Scientist: The target is a DUF1918 domain-containing protein from Micrococcaceae, possibly a single domain of it: MPVDKNTVVHSCHELTAGDEIVARSMGSLVHRGRVAERVPDHGLFWIMDELSGGRRLLDMSDLEIVRVPSAAIPANTNTEQTAD

The starting nanobody, numbered sequentially along its chain, is: QVQLQESGGGLVQAGGSLRLSCAVSGSTFGILSYDWYRQAPGKQRELVASLLVGDIEFYADSVKGRFTITRDNAKNTVYLQMNSLKPEDTAVYYCHAQQRPPGLPGYTDDYWGQGTQVTVSS

In silico complex, binder last:
Amino acid sequence: MPVDKNTVVHSCHELTAGDEIVARSMGSLVHRGRVAERVPDHGLFWIMDELSGGRRLLDMSDLEIVRVPSAAIPANTNTEQTAD
Amino acid sequence: QVQLQESGGGLVQAGGSLRLSCAVSGSTFGILSYDWYRQAPGKQRELVASLLVGDIEFYADSVKGRFTITRDNAKNTVYLQMNSLKPEDTAVYYCHAQQRPPGLPGYTDDYWGQGTQVTVSS
């Protein structure tokens, strides 16, 4: 069931193929992508990594994984001026 | 940091077999996976097989039942056994590893061999 907010994922079993996630280490975003295959009993899963454009194996023991909505979050509009 | 060198490619008739080797040198601390990729001319590079930490094996659907990935720790070598080869398996095969760098928790680096040509004639 999709949500309208980010959800911290605590187990690989909570992920589904197609989920969009961000991975953070010590508060910094280090990977972002869409979940492909999972190896849930070992805490491992693959993403198609948006930052590198390639396939990347992630280990949940090293990372905070946050599932993000597939659609843009509707309440967050950037109004910063780049006037002309 | 790990270094990878492939060998064992060549020309083989359809239905035949080859075994590719990937010699692994340097530090293997933090390795998450050893992988074989392949790239045919004009096509994108694709994953063929992976050997993950914990000795978990993963195979692309196109090679399941025909290819086997293994590792010999005493020789620091990863193998790809390729059986029942088809002309469609013709490609350059690359050994690849993902490894956690020291001091950067959560990050992984990619390491590639130079590739070995496999040609399957009909």

Colleague: All the structures and outcomes we discuss are predicted rather than measured, so real binding may differ.

Scientist: If Ser50Leu is made in the binder's CDR2, does binding suffer?

Colleague: Yes, predicted binding suffers badly. Ser50 rests against the target's Trp46, and with leucine there the nanobody cannot be placed reliably on the target. The larger, branched side chain may not fit beside that ring. The starting sequence remains our template, the best design so far and the one the next change is made on.

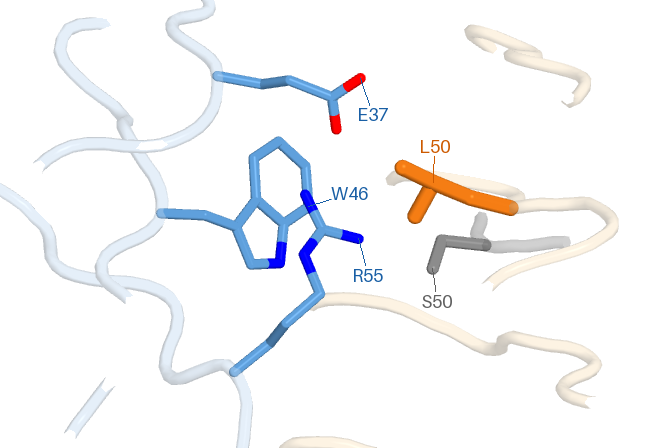
Ser50Leu is shown near target Glu37, Trp46 and Arg55, with the old side chain gray, the new one orange and the target's residues blue. Each close-up shows one of several predicted models, with close polar atoms joined by dashes; the discussion ignores those that don't recur across predictions.

Scientist: Would Ser33Asn, in CDR1, be a step backward for this binder?

Colleague: Yes, binding is expected to worsen. Ser33 only grazes the target's Leu57, yet asparagine leaves the binding arrangement uncertain. Its bulkier amide might be hard to accommodate, though so faint a starting contact explains little.

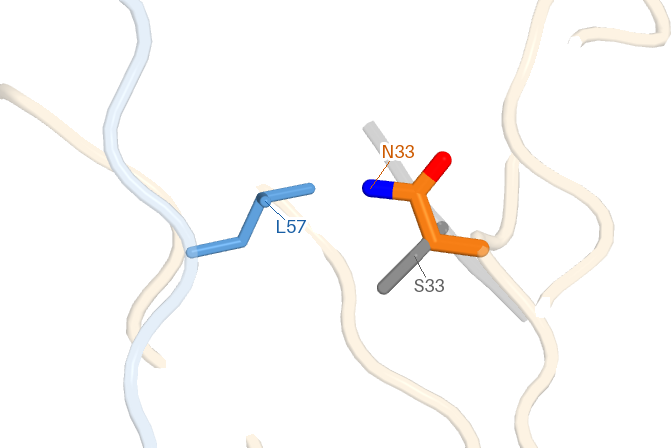
Ser33Asn is shown beside target Leu57.

Scientist: How do you rate Val53Lys, in CDR2?

Colleague: Beneficial, going by the prediction. Valine hardly reaches the target's Leu44, whereas lysine lies against it and forms a salt bridge with target Asp59. Its long hydrocarbon stem and positive tip seem well suited to a greasy residue next to an acid.

Elsewhere, binder Leu32 gains contact with target Leu57, and binder Ile56 leaves target Val39. Binder Arg100 gives up its salt bridge to Asp59 and its packing against target Asp62. The balance is still favorable, and this design becomes the template.

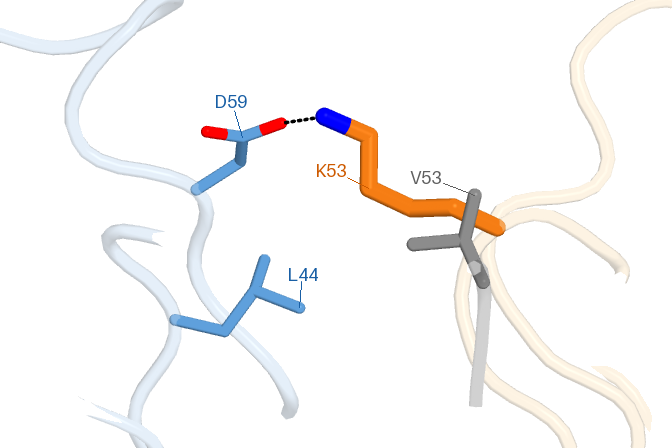
Val53Lys is shown with target Leu44 and Asp59.

Scientist: Give me a call on Asp110Glu, in CDR3: keep, cut, or indifferent?

Colleague: Cut; modelled binding falls sharply. Asp110 forms a salt bridge with the target's Arg56, while glutamate merely brushes target Ser52, Arg55 and Arg56. The binder's Leu32 and Leu52 also lose their packing with target Leu57. Since the charge is unchanged, the extra methylene probably puts the carboxylate out of position.

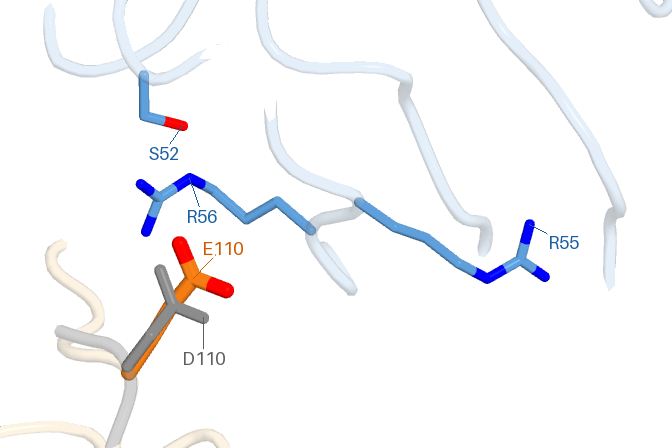
Asp110Glu is shown near target Ser52, Arg55 and Arg56.

Scientist: If we make Ser50Thr in CDR2, does binding suffer?

Colleague: Yes, the predicted loss is large. In the current template Ser50 only skims the target's Trp46, and threonine presses against it. Binder Phe58 also gains contact with target Val39, as does binder Arg100 with target Asp62. Those gains don't explain the loss, but taken with leucine, the result suggests that this position has little tolerance for bulk or branching.

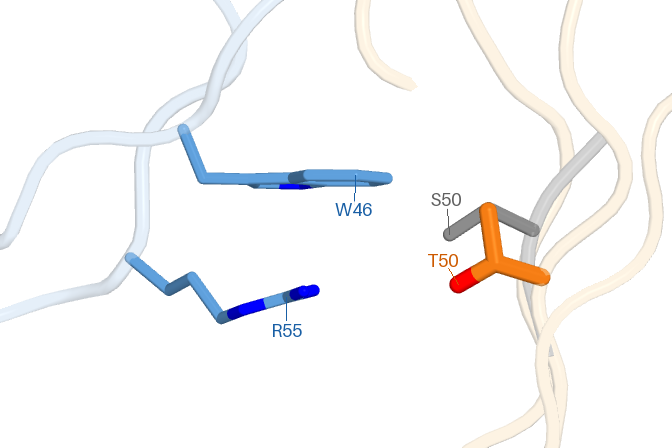
Ser50Thr is shown beside target Trp46 and Arg55.

Scientist: Would Phe58Leu, in CDR2, be a step backward?

Colleague: Yes, a long step backward in computed binding. Phe58 lies against the target's Glu37 and Trp46, and the leucine design yields no dependable complex. Leucine is still hydrophobic, but it lacks a broad, flat ring, which may be what this patch needs.

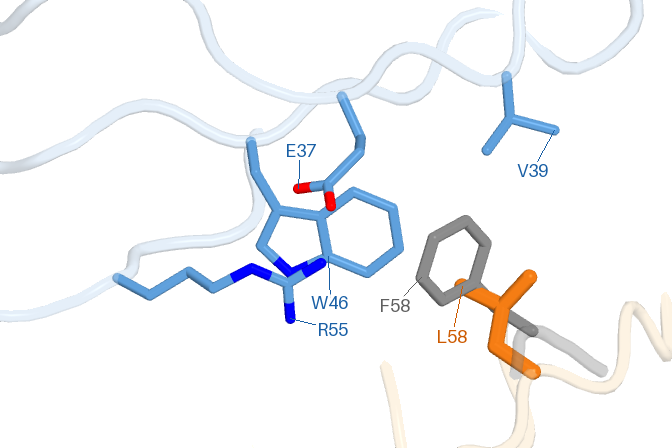
Phe58Leu is shown among target Glu37, Val39, Trp46 and Arg55.

Scientist: Rate Tyr107Val, in CDR3, for its effect on binding.

Colleague: Most likely harmful, the prediction says. Both tyrosine and valine sit against the target's Val30, so the contacts don't account for the difference. The shorter valine may simply cover less of that surface.

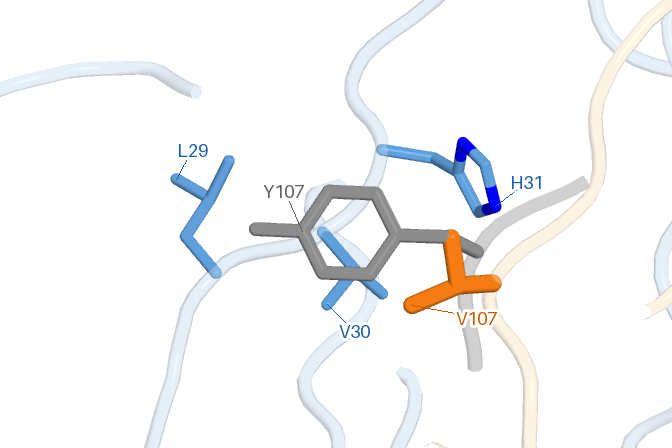
Tyr107Val is shown with target Leu29, Val30 and His31.

Scientist: What's your call on Ile56Ser in the binder's CDR2: keep, cut, or indifferent?

Colleague: Cut; binding is predicted to be much weaker. Isoleucine nestles against the target's His42, and serine replaces that packing with a hydrogen bond. Binder Leu52 also gains target Val39 but loses target Leu57. The new bond, which has to compete with water, apparently doesn't repay the lost hydrophobic contact.

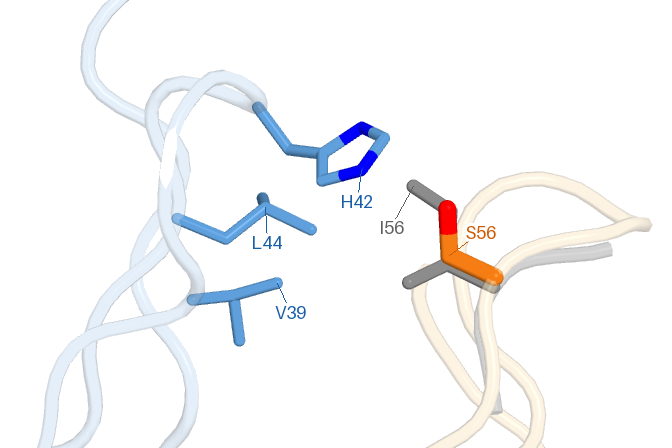
The binder's Ile56Ser is shown near target Val39, His42 and Leu44.

Scientist: With Asp110Tyr in CDR3, would binding suffer?

Colleague: Yes, severely, according to the prediction. Tyrosine removes the negative charge that pairs with the target's Arg56, and no trustworthy bound arrangement emerges. Together with the glutamate result, this suggests that both the charge and the short reach of aspartate matter.

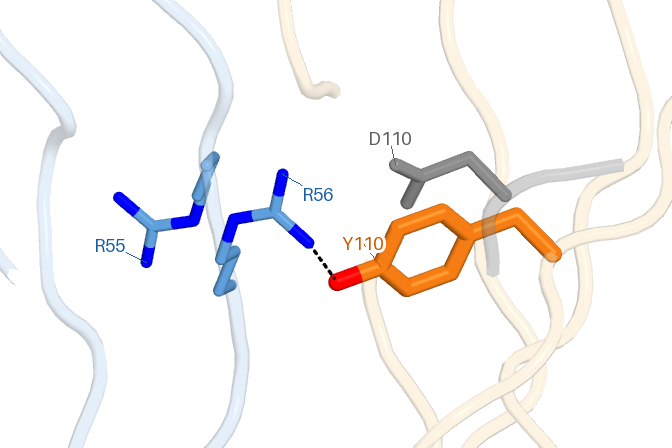
Asp110Tyr is shown beside target Arg55 and Arg56.

Scientist: Is Gly106Ile, in CDR3, a step backward?

Colleague: Yes, modelled binding worsens. The backbone of Gly106 hydrogen-bonds to the target's His31, whereas isoleucine leans on target Asp62 and Leu63 instead. Next door, binder Pro105 loses its backbone hydrogen bond to target Ser25 and its contact with Met26, and binder Leu52 comes off target Leu57. Glycine can adopt backbone angles that isoleucine cannot, so it probably lets this loop take the shape that fits.

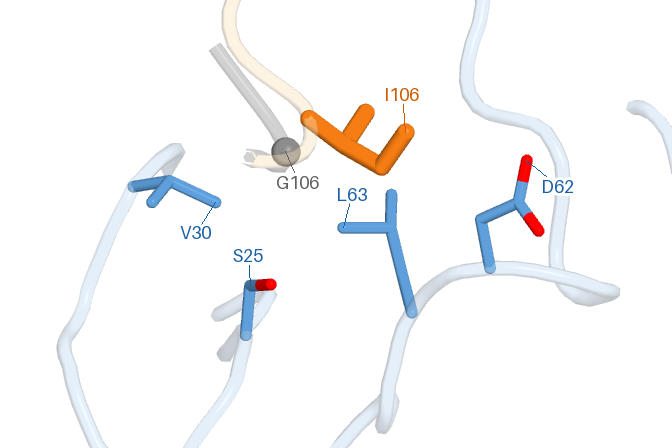
Gly106Ile is shown with target Ser25, Val30, Asp62 and Leu63.

Scientist: How would you rate Gln98Lys, in CDR3?

Colleague: It is expected to be very harmful. Gln98 fits against the target's Arg56 and Leu57 and hydrogen-bonds to the Leu57 backbone. With lysine, the nanobody's position is too uncertain to read contacts from. A plausible cause is that a neutral amide gives way to a positive charge right beside the target's arginine.

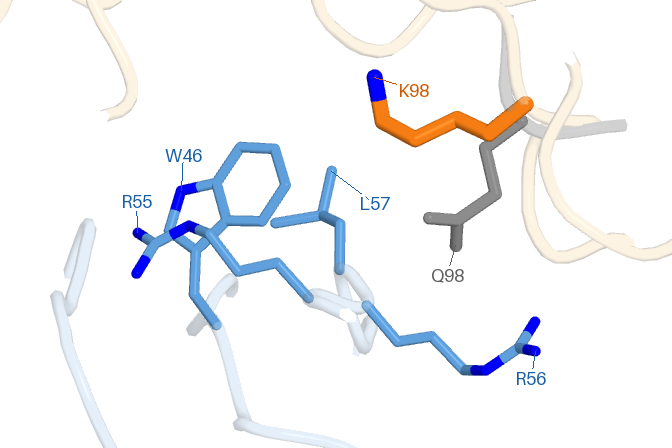
Gln98Lys is shown among target Trp46, Arg55, Arg56 and Leu57.

Scientist: Keep, cut, or indifferent on Leu52Tyr, in CDR2?

Colleague: Cut; predicted binding drops steeply. Leu52 sits in a hydrophobic patch formed by the target's Leu44, Trp46 and Leu57. Tyrosine retains the leucine contacts and hydrogen-bonds to target Asp59, but loses Trp46.

Its neighbors shift too. Binder Lys53 gains a salt bridge to target Asp62, while binder Ile56 and Phe58 pick up target Leu44 and Val39, respectively. Binder Leu32 loses target Leu57, and the framework's Leu47 loses target Arg55. I infer that the larger ring unsettles a close fit, and the new contacts don't compensate.

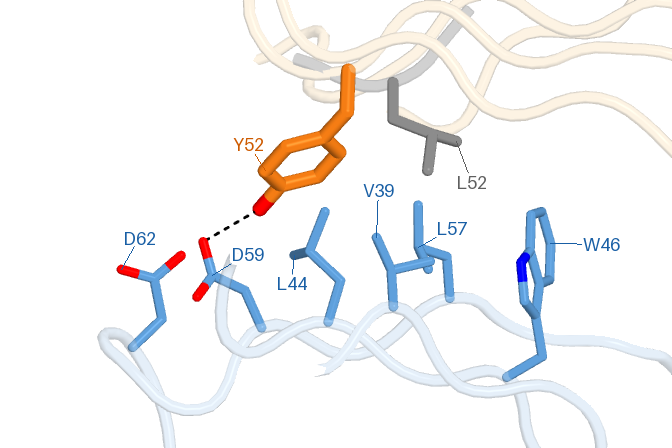
Leu52Tyr is shown with target Val39, Leu44, Trp46, Leu57, Asp59 and Asp62.

Scientist: If Tyr107Leu is made in CDR3, does binding suffer?

Colleague: Yes, it is predicted to weaken. Leucine keeps tyrosine's contact with the target's Val30, just as valine does, so again the contacts offer no clear cause. With both aliphatic replacements falling short, tyrosine's ring or its hydroxyl may contribute something that hydrophobicity alone does not.

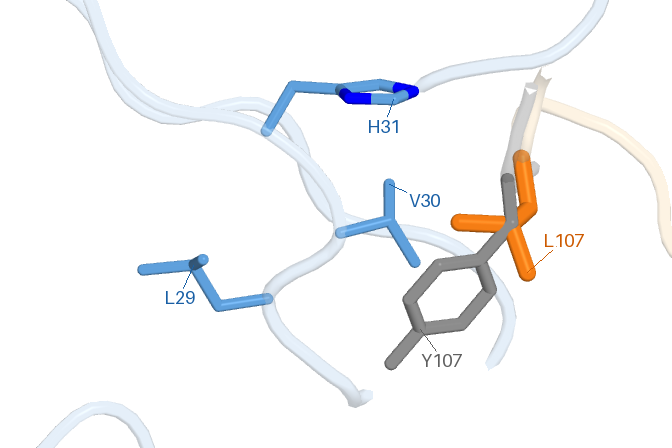
Tyr107Leu is shown near target Leu29, Val30 and His31.

Scientist: Would Gln98Asp, in CDR3, set this binder back?

Colleague: Yes, computed binding is far worse. Aspartate scarcely reaches the target's Arg56 and Leu57, and glutamine's hydrogen bond to the Leu57 backbone is gone. Binder Pro105 also loses contact with target Met26. An acid near an arginine might look attractive, but no salt bridge appears. Since lysine fares badly too, glutamine's length and neutral amide seem to suit this spot better than either charge.

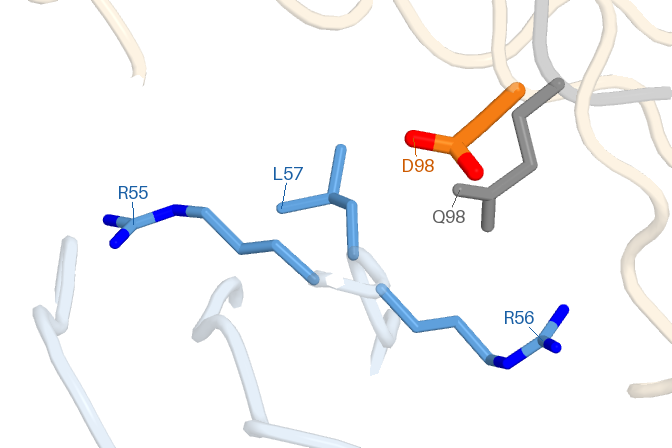
Gln98Asp is shown beside target Arg55, Arg56 and Leu57.

Scientist: Rate Ser33Gly, in CDR1, as a change to this binder.

Colleague: Probably harmful, as modelled. Serine's light touch on the target's Leu57 disappears, and glycine makes no consistent contact of its own, although binder Ile56 regains target Val39. These small shifts don't settle the cause. As both a larger and a smaller residue do worse, serine may help hold the loop's shape.

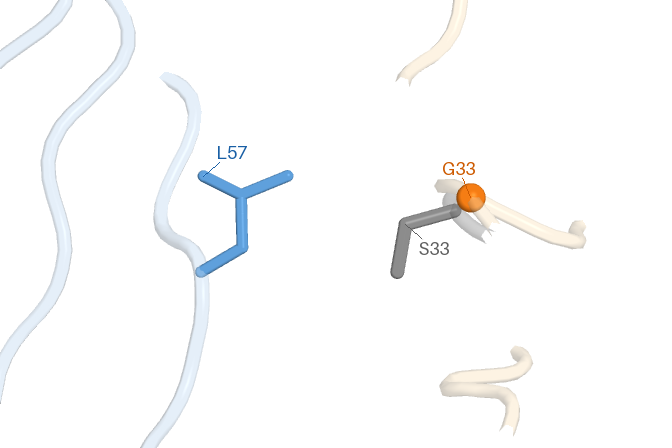
Ser33Gly is shown next to target Leu57.

Scientist: Give me a call on Ile56Arg in the binder's CDR2: keep, cut, or indifferent?

Colleague: Cut; binding is expected to worsen greatly. Arginine keeps isoleucine's packing with the target's His42 and adds a hydrogen bond to it. Binder Ser50 settles against target Trp46, while binder Leu32 loses target Leu57. That doesn't readily explain so large a drop. Still, serine and arginine both bond to His42 and both fare poorly, which points to a preference for a compact nonpolar side chain.

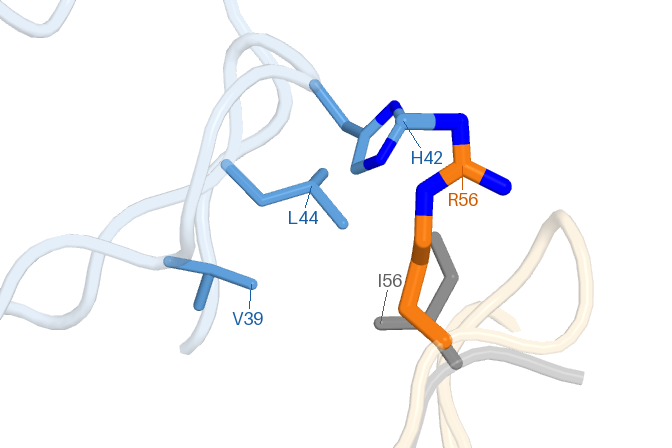
The binder's Ile56Arg is shown with target Val39, His42 and Leu44.

Scientist: If Phe58Trp is made in CDR2, does binding suffer?

Colleague: No, predicted binding actually improves. Tryptophan lies against the target's Glu37 and Trp46, as phenylalanine does, so no new partner explains the gain. Its larger ring may cover that patch more fully, which would also fit the poor result with the smaller leucine. This design becomes the template.

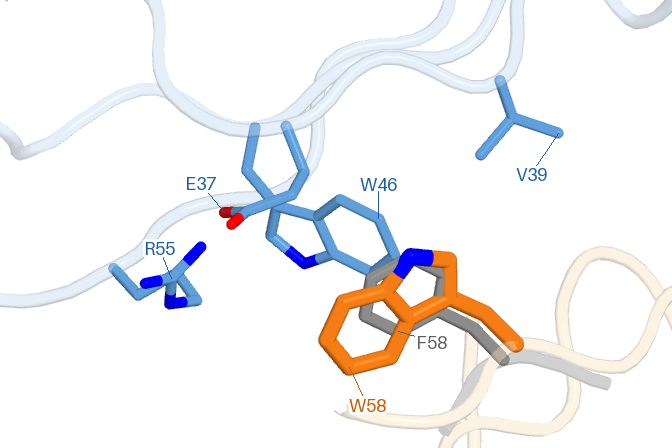
Phe58Trp is shown among target Glu37, Val39, Trp46 and Arg55.

Scientist: Which design comes out best overall?

Colleague: The one carrying Val53Lys/Phe58Trp. It is predicted to bind far better than the starting nanobody, and its interface is modelled with confidence. Its sequence is: QVQLQESGGGLVQAGGSLRLSCAVSGSTFGILSYDWYRQAPGKQRELVASLLKGDIEWYADSVKGRFTITRDNAKNTVYLQMNSLKPEDTAVYYCHAQQRPPGLPGYTDDYWGQGTQVTVSS

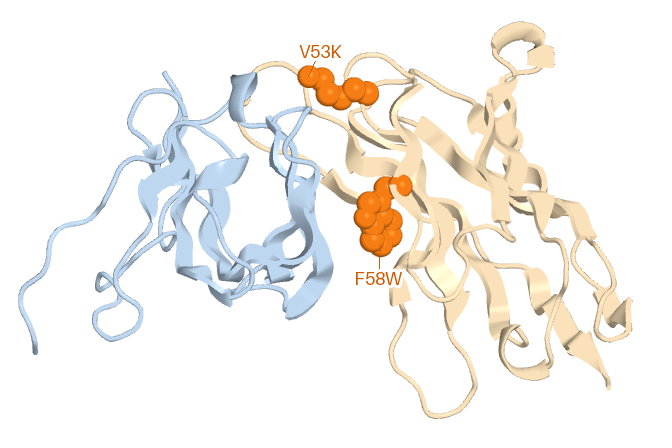
The whole complex is shown with the target pale blue, the binder pale orange and the Val53Lys/Phe58Trp side chains as orange spheres.

Scientist: So what does this target want from a binder?

Colleague: The predictions favor close nonpolar packing over the target's Leu44, Trp46 and Leu57. Binder Leu52 spans that patch, supported by Leu32 and Leu47. Around it, they favor a large aromatic at binder position 58, against target Glu37 and Trp46, and isoleucine at binder position 56, against target His42. Lysine at 53 serves both target Leu44 and Asp59.

In CDR3, they favor precisely placed polar groups. Binder Gln98 bonds to the backbone of target Leu57, Arg100 pairs with target Asp59 and Asp62, and Thr108 and Asp110 hold target Arg56. The backbones of binder Pro105 and Gly106 bond to target Ser25 and His31, while Tyr107 covers target Val30.

They also favor keeping serine at binder positions 33 and 50. The changes to avoid are added bulk at 50, 52 or 106, aliphatic replacements for the rings at 58 and 107, polar residues at 56, a charge at 98, and a longer acid or an aromatic at 110. An added hydrogen bond or contact is not enough to improve predicted binding here, especially where it disturbs the existing fit.